Mutations in a minibinder directed at a Sphingomonadaceae DUF4174 domain-containing protein

A histidine, able both to hydrogen-bond and to offer a flat ring for packing, stood at one end of the site studied on this DUF4174 domain-containing protein from Sphingomonadaceae. It belonged to a helical stretch rich in alanine, with a loop close by. All structures and binding outcomes described here were predictions, with no experimental measurement behind them.

Target sequence: MRPTTTPQTIAALLLTACAFATTAQATPQTIATMRDHRRIILIAAPQANDTQAAAQTAILSHWKKQADERDISVITITGLTVTGAADKAEALRHRYQLKPDSFQVLLIGKDGHVAIRSAHPITAENLQSAIDAMPMRQAGLS

Starting sequence of the 89-residue minibinder: NSDEDEEEAFALALAVIAGDEDDPEFMLSLLKAFSQSKNEDIKDAAKALLKAYEGGLRSKKDWINVFKELKKKHPERASLYDKLIKALQ

A model of the two together, with the target as the first chain:
Amino acid sequence: MRPTTTPQTIAALLLTACAFATTAQATPQTIATMRDHRRIILIAAPQANDTQAAAQTAILSHWKKQADERDISVITITGLTVTGAADKAEALRHRYQLKPDSFQVLLIGKDGHVAIRSAHPITAENLQSAIDAMPMRQAGLS
Amino acid sequence: NSDEDEEEAFALALAVIAGDEDDPEFMLSLLKAFSQSKNEDIKDAAKALLKAYEGGLRSKKDWINVFKELKKKHPERASLYDKLIKALQ
Repeated sequence: MRPTTTPQTIAALLLTACAFATTAQATPQTIATMRDHRRIILIAAPQANDTQAAAQTAILSHWKKQADERDISVITITGLTVTGAADKAEALRHRYQLKPDSFQVLLIGKDGHVAIRSAHPITAENLQSAIDAMPMRQAGLS
Repeated sequence: NSDEDEEEAFALALAVIAGDEDDPEFMLSLLKAFSQSKNEDIKDAAKALLKAYEGGLRSKKDWINVFKELKKKHPERASLYDKLIKALQ
């Protein structure tokens, strides 16, 4: 049975919970606090209806179990809006040298290094291959 | 080429999501994003799928048939429709 929650639906629920209800445990974390605990897929697009971002989101939604097993956090920047992290859009774009007018997607390891930087959606196969080649993954540390 | 990149993104998205009826809100959001494309061929193909999806034609086979009918009506766009049909097979 597939999960029925989309990345957009999940992001909307998290933002609503942080803004209006305290039943959620916390505001989203910064990327800095994810270091050594989470791998990050950072999706950057100029606007919410970006077609490349939509394709990347579709890939990740159908790969959710495998992403969860690999400790992946998905962070999306569209315009000035950030979902999945507490960081501000301008700070993330500066830190990762992200173009404001085009799509980019990054895979960031638990060690903070950018393992993939792509102007096109990354397939689930390529994500899996890149992550499973990482030293922590091969050593069984996850 | 931005147009070719968007065609590949559309084909990839359809290959992943075709036949998934578990999340209609996500499906509609995805098809709406492509239906606002500046590429007229992609925009029109996505609008046709959106109409079909809202009308209950939601299977992989249904979508292949949408593109086969579009190809008959607009043979000048056959390259895109063949790519999308291939992605759905």

The starting binder presented its first two helices to the target, with contacts running from target Asn49 to His62 and another at target His120. All mutations were in the binder. Each variant was made from, and compared with, the best design so far, called the incumbent.

(1) D20S, E25D, F34L and Q36N together were predicted to impair binding severely. Binder Asp20 had hydrogen-bonded to target His62, Phe34 had packed against target Thr51, and Gln36 had hydrogen-bonded to target Asn49; Glu25 had no consistent contact. All three contacting side chains became smaller and may have fallen short of their partners, but the variant could not be placed reliably and no single cause emerged.

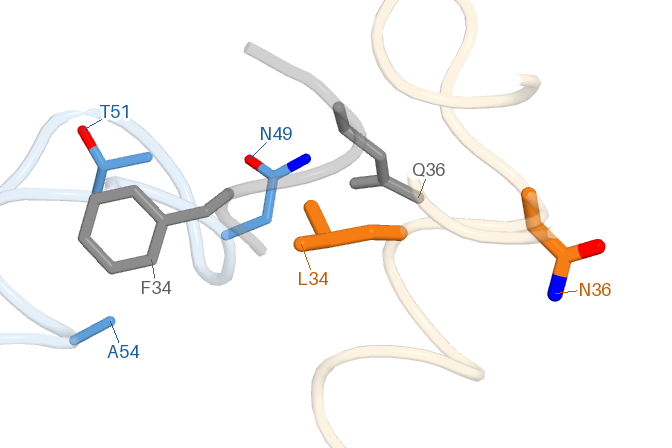
F34L and Q36N are overlaid on the incumbent's pose near target Asn49, Thr51 and Ala54, with old side chains in gray, new ones in orange and target residues in blue. Only one of the repeated predictions is pictured each time, with dashes for its possible hydrogen bonds; some don't hold up in repeat predictions, and the text doesn't count them.

(2) With D5E and Q36S, predicted affinity decreased sharply. Binder Asp5 had rested against target His120, and glutamate kept its charge while adding length. Serine was probably too short to replace the hydrogen bond from Gln36 to target Asn49. Either could have contributed, and no dependable binding geometry was found.

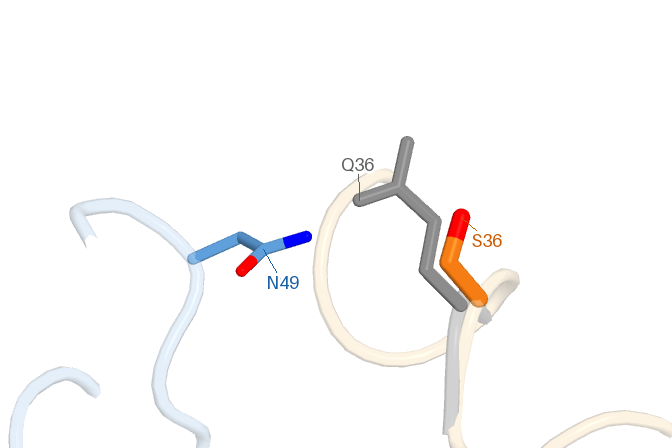
Q36S is superimposed on the incumbent's pose beside target Asn49.

(3) L12M was predicted to improve binding. Leu12, in the first helix, had packed against target Ile59, whereas methionine reached both Ile59 and Pro121. Its longer, unbranched side chain plausibly suited the nonpolar surface between the target's helix and loop. Binder Phe34 also gained contact with target Ala54, although Glu6 lost its hydrogen bond to target Thr51 and Phe26 left target Ala58. This variant became the incumbent.

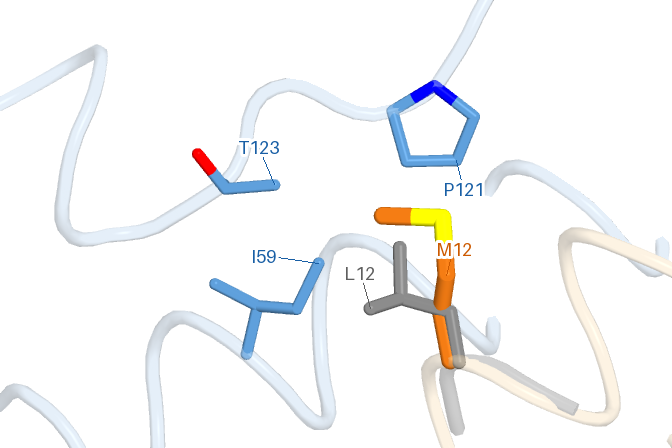
L12M is shown with target Ile59, Pro121 and Thr123.

(4) The predicted effect of D5E, A9E, F34D and K38A was strongly negative. Binder Asp5 had lain against target His120, Ala9 against target Gln52, and Phe34 across target Thr51, Ala54 and Ala55, while Lys38 only grazed target Gln47. Putting carboxylates in place of Ala9 and Phe34 may have been costly, since burying a charge strips it of water. The pose was too uncertain to check this.

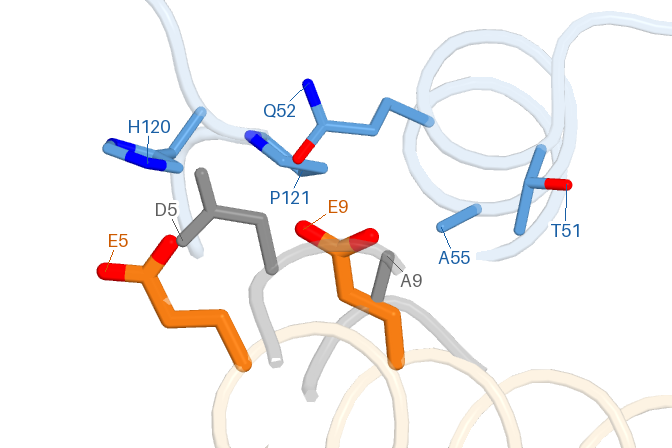
A9E and D5E are laid onto the incumbent's pose among target Thr51, Gln52, Ala55, His120 and Pro121.

(5) Combining E6D, M12I, D20A and S37R was expected to reduce affinity greatly. Isoleucine lacked the reach of binder Met12, which had spanned target Ile59 and Pro121, and alanine could not keep the hydrogen bond from Asp20 to target His62. The other mutations shortened Glu6 and enlarged Ser37, both beside target Thr51. Without a credible complex, the loss could not be apportioned.

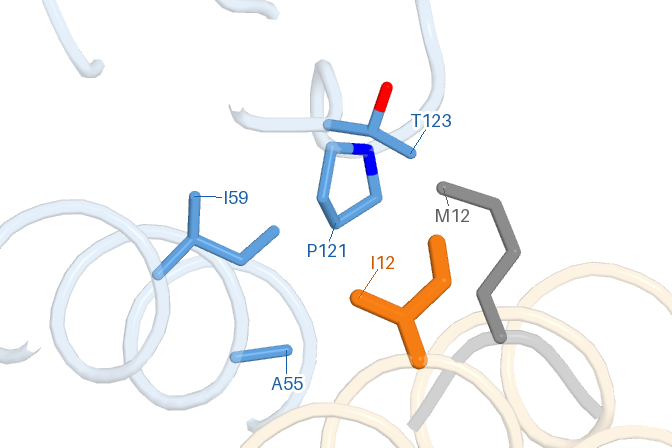
M12I appears with target Ala55, Ile59, Pro121 and Thr123.

(6) A9Q, A13E, L30V and F34I were predicted to impair binding heavily. Binder Ala9 and Ala13 had sat against target Gln52 and Ala55, while Leu30 and Phe34 had covered target Thr51, Ala54, Ala55 and Ala58 between them. Larger polar residues on the first helix may have caused crowding, and smaller branched ones on the second may have left gaps. The resulting arrangement was unresolved.

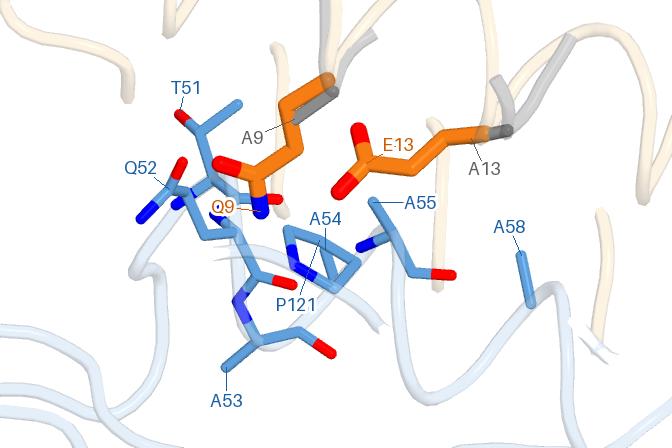
A9Q and A13E are mapped onto the incumbent's pose along target Thr51 to Ala55, with Ala58 and Pro121.

(7) I17Y alone caused a large decrease in predicted affinity. Binder Ile17 had fitted against target Ala58 and His62, and the tyrosine variant had no well-defined position on the target. The likely explanation was that a long, rigid aromatic side chain could not fit where the helices approached so closely.

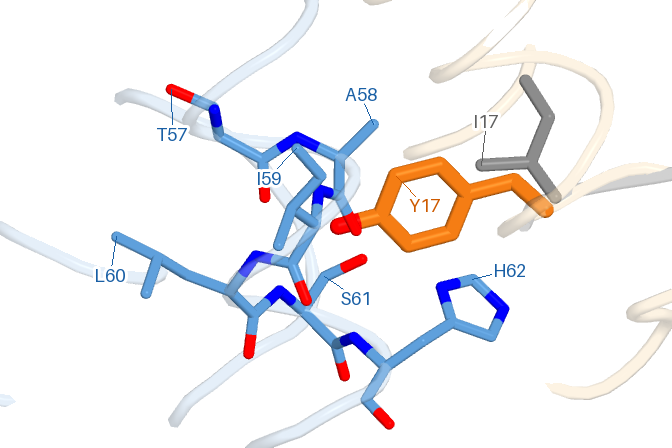
I17Y is overlaid on the incumbent's pose next to target Thr57 to His62.

(8) For A9V, the predicted effect was strongly negative. Binder Ala9 had packed against target Gln52, and adding just two methyl groups left the complex uncertain. This suggested a tight space, consistent with the poor variants containing glutamate or glutamine here. Valine's weaker preference for helices may also have mattered.

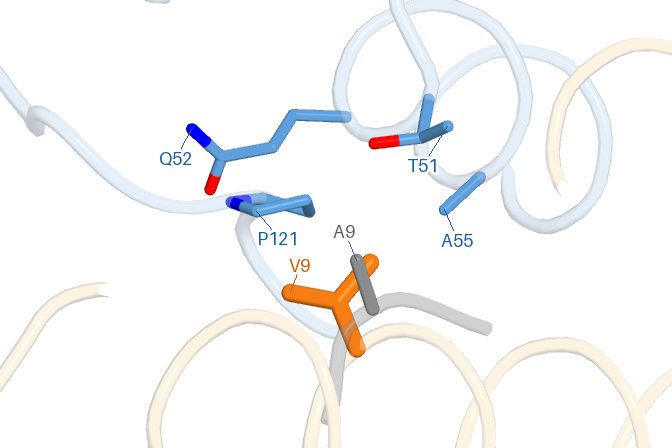
A9V is shown with target Thr51, Gln52, Ala55 and Pro121.

(9) D5Q was expected to reduce affinity substantially. Binder Asp5 had contacted target His120; glutamine was both longer and uncharged, and gave no trustworthy pose. Both earlier variants carrying glutamate here had also fared badly, so length might have mattered as well as charge, although those variants had other mutations.

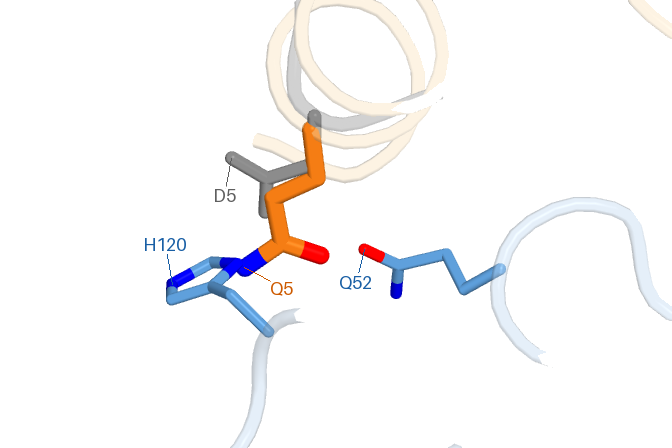
D5Q appears beside target Gln52 and His120.

(10) Predicted affinity increased with A11L and I17L. Neither alanine nor leucine at binder position 11 touched the target consistently, and Leu17 kept target Ala58 but lost His62. The binder shifted: Glu6 gained hydrogen bonds to target Thr51 and Gln52, and Phe26 moved from target Ser61 to Ala58, while Leu30 and Phe34 lost target Ala58 and Ala54, respectively. The new hydrogen bonds may have outweighed the lost packing. Both mutations were carried forward.

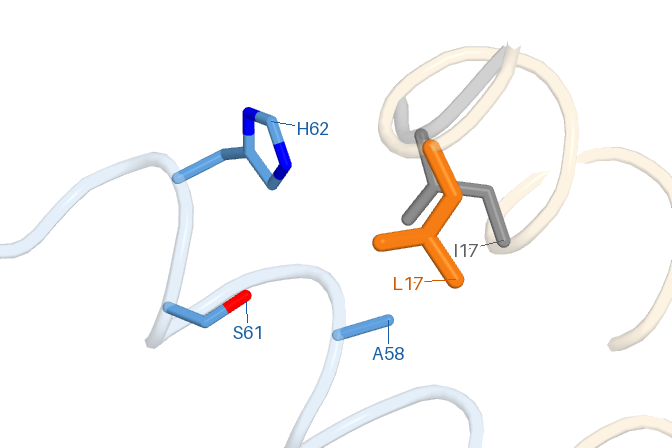
I17L is shown with target Ala58, Ser61 and His62.

(11) The reversion L17I was predicted to improve binding. Isoleucine restored contact with target His62 while keeping Ala58, and binder Val16 gained packing against target Ile59. Branching near the backbone apparently fitted this spot better than the shape of leucine or tyrosine. The result also pointed to A11L as the source of the preceding gain, presumably by an indirect route. This design, with Leu11 and Ile17, became the incumbent.

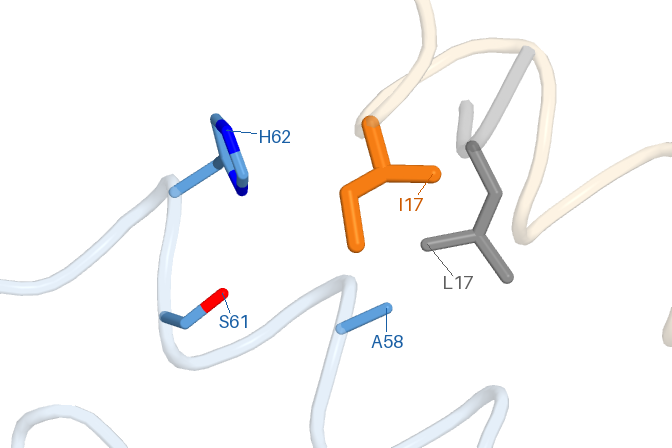
L17I is shown with target Ala58, Ser61 and His62.

(12) W63L was expected to reduce affinity. Binder position 63, in the fourth helix, had no persistent target contact with either side chain, and the only interface change was that Phe26 gained target Ser61. The contacts did not explain the loss; removing a large tryptophan might have loosened the binder's own fold.

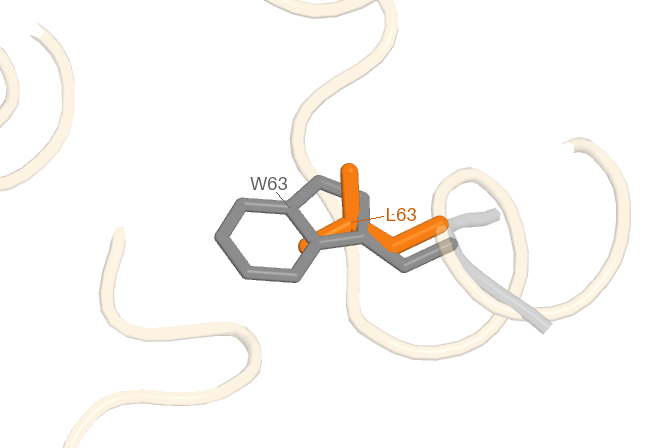
W63L is shown with no target residue close enough to be drawn.

(13) The pair V16E and P24V had a negative predicted effect. Binder Val16 had packed against target Ala58 and Ile59. Glutamate kept Ile59 and the backbone hydrogen bond to target His62, but lost Ala58 and found no new polar partner. Position 24 stayed clear of the target, although replacing its proline could have altered the second helix. The two effects were not separated.

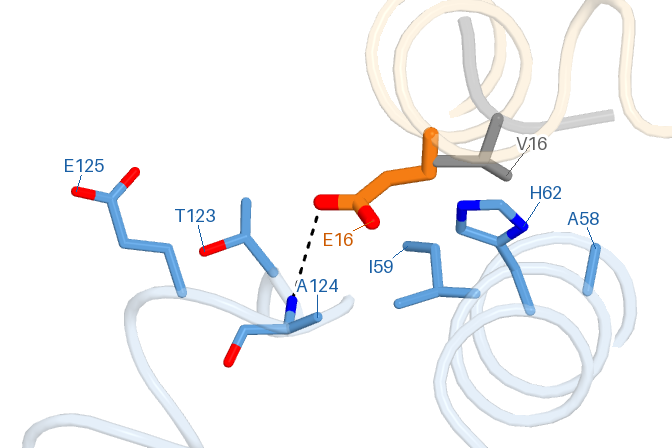
V16E appears with target Ala58, Ile59, His62, Thr123, Ala124 and Glu125.

(14) With N1V, D5N, E6L and F34H, predicted affinity decreased steeply. Binder Asn1 had touched target Gln52, Asp5 had hydrogen-bonded to target His120 and through its backbone to Gln52, and Glu6 had hydrogen-bonded to target Thr51 and Gln52. Leucine could not supply those last bonds, asparagine removed a charge, and histidine placed a more polar ring by target Thr51. Any of these might explain why no reliable complex emerged.

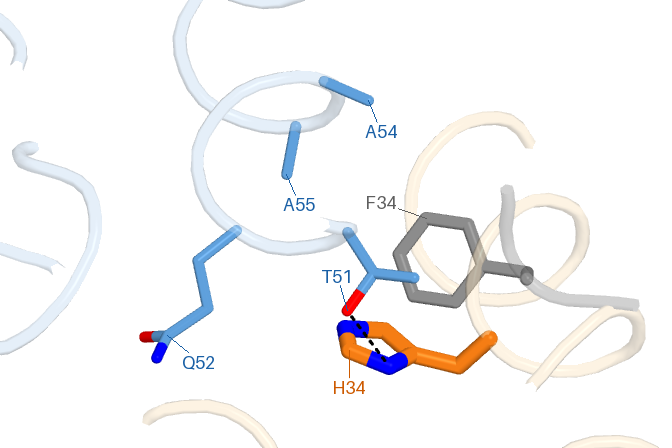
F34H is shown with target Thr51, Gln52, Ala54 and Ala55.

(15) L11A, V16E, F26A and H74Y together were expected to enhance affinity. The pose shifted, and binder Glu16 now packed against target Ile59 and Thr123 and hydrogen-bonded to the backbone of target Ala124, while keeping its own backbone bond to His62. Phe26 had lain on target Thr57 and Ala58, whereas Ala26 met His62. Positions 11 and 74 made no regular contact. Binder Ala9 gained target Gln52 and Pro121, and Ala13 gained Ile59, though Asn1's contact and Asp5's hydrogen bonds were lost.

Removing the phenyl ring may have let the binder settle where Glu16 had a polar partner, which it had lacked in variant 13. No mutation could be credited alone, and all four were carried forward.

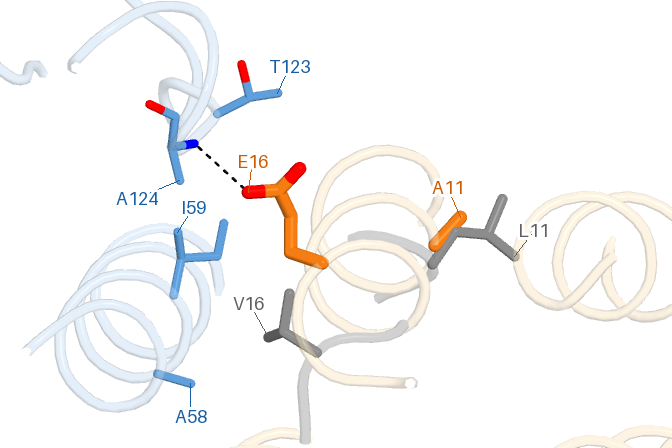
V16E and L11A are shown with target Ala58, Ile59, Thr123 and Ala124.

(16) L30E was predicted to impair binding severely. Binder Leu30, in the second helix, had covered target Ala55 and Ala58, and the mutant could not be positioned with confidence. Alanine side chains offer a carboxylate neither a hydrogen bond nor a countercharge, so this patch probably required a nonpolar partner.

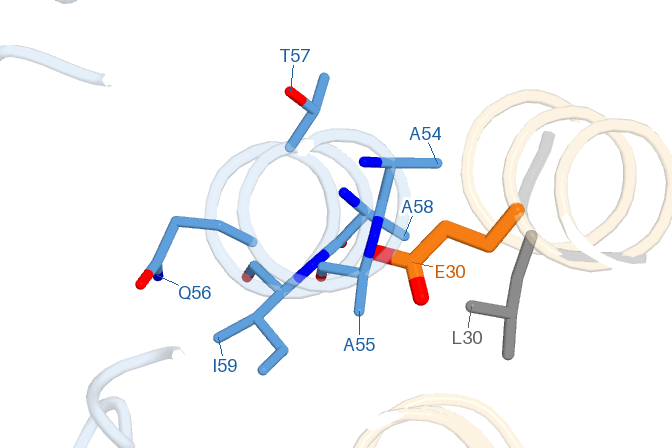
L30E is superimposed on the incumbent's pose beside target Ala54 to Ile59.

(17) A large drop in predicted affinity followed E6V, A26W, F34L and S37D. Valine could not reproduce the hydrogen bond from binder Glu6 to target Thr51, and tryptophan added bulk where Ala26 had met target His62. Leucine replaced the ring of Phe34 over target Thr51 and Ala55, and Ser37, only marginally in contact with Thr51, became charged. Crowding and lost contacts were both plausible, but the binding mode remained undetermined.

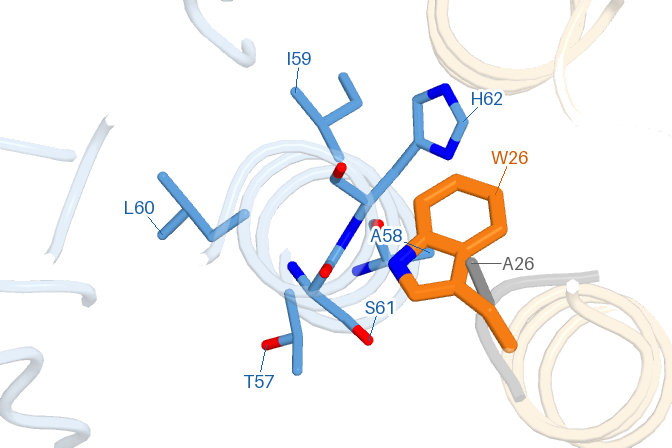
A26W is laid onto the incumbent's pose beside target Thr57 to His62.

(18) A26S left predicted affinity essentially unchanged. Serine kept the packing against target His62 and added hydrogen bonds to target Ser61 and the His62 backbone. These may only have repaid the cost of taking the hydroxyl out of water. The incumbent kept Ala26.

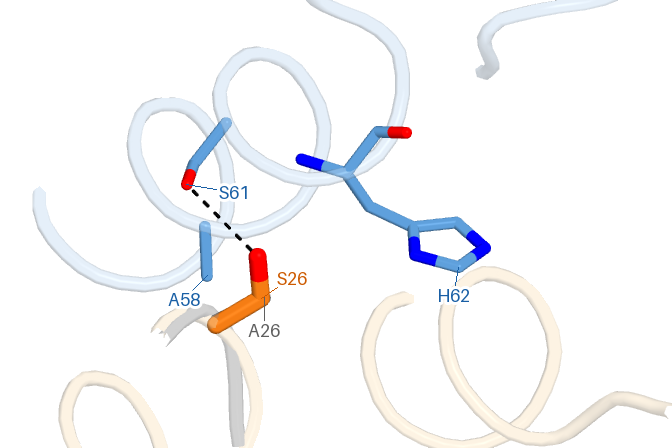
A26S is shown with target Ala58, Ser61 and His62.

The best design overall was variant 15, which differed from the start by L12M, V16E, F26A and H74Y. It was predicted to bind far better than the starting design, and its interface was modelled with confidence.

Final sequence: NSDEDEEEAFAMALAEIAGDEDDPEAMLSLLKAFSQSKNEDIKDAAKALLKAYEGGLRSKKDWINVFKELKKKYPERASLYDKLIKALQ

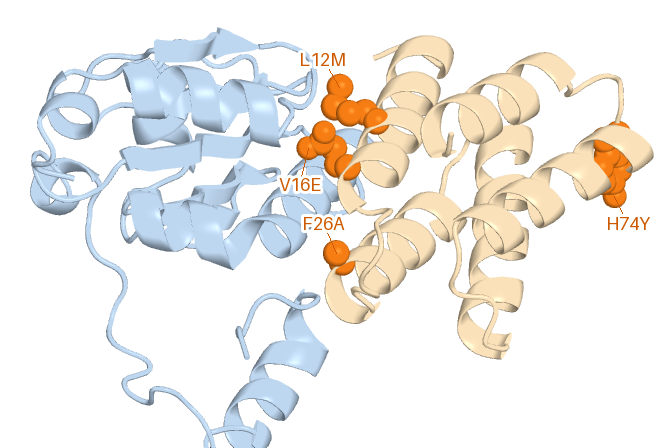
The whole final complex is shown with the target in pale blue, the binder in pale orange and side chains differing from the start as orange spheres.

The predictions favored close, largely nonpolar packing over target Ala55, Ala58, Ile59 and Pro121. On the binder's first helix, this meant small alanines at 9 and 13, a flexible methionine at 12 reaching the target loop, and isoleucine at 17 against Ala58 and His62. On the second helix, it meant leucine at 30 and phenylalanine at 34, with alanine or serine at 26 in the final pose. The evidence for Ala13 and Phe34 came only from contacts and combined mutations.

Around this patch, the favored design placed binder Asp5 against target His120, with hydrogen bonds from Glu6 to target Thr51, Asp23 to target His62, and Glu16 to the target Ala124 backbone, the last seen only alongside the other mutations of variant 15. The predictions argued most directly against extra bulk at binder positions 9 and 17, a negative charge at 30, glutamine at 5, and replacing Trp63 with leucine away from the interface.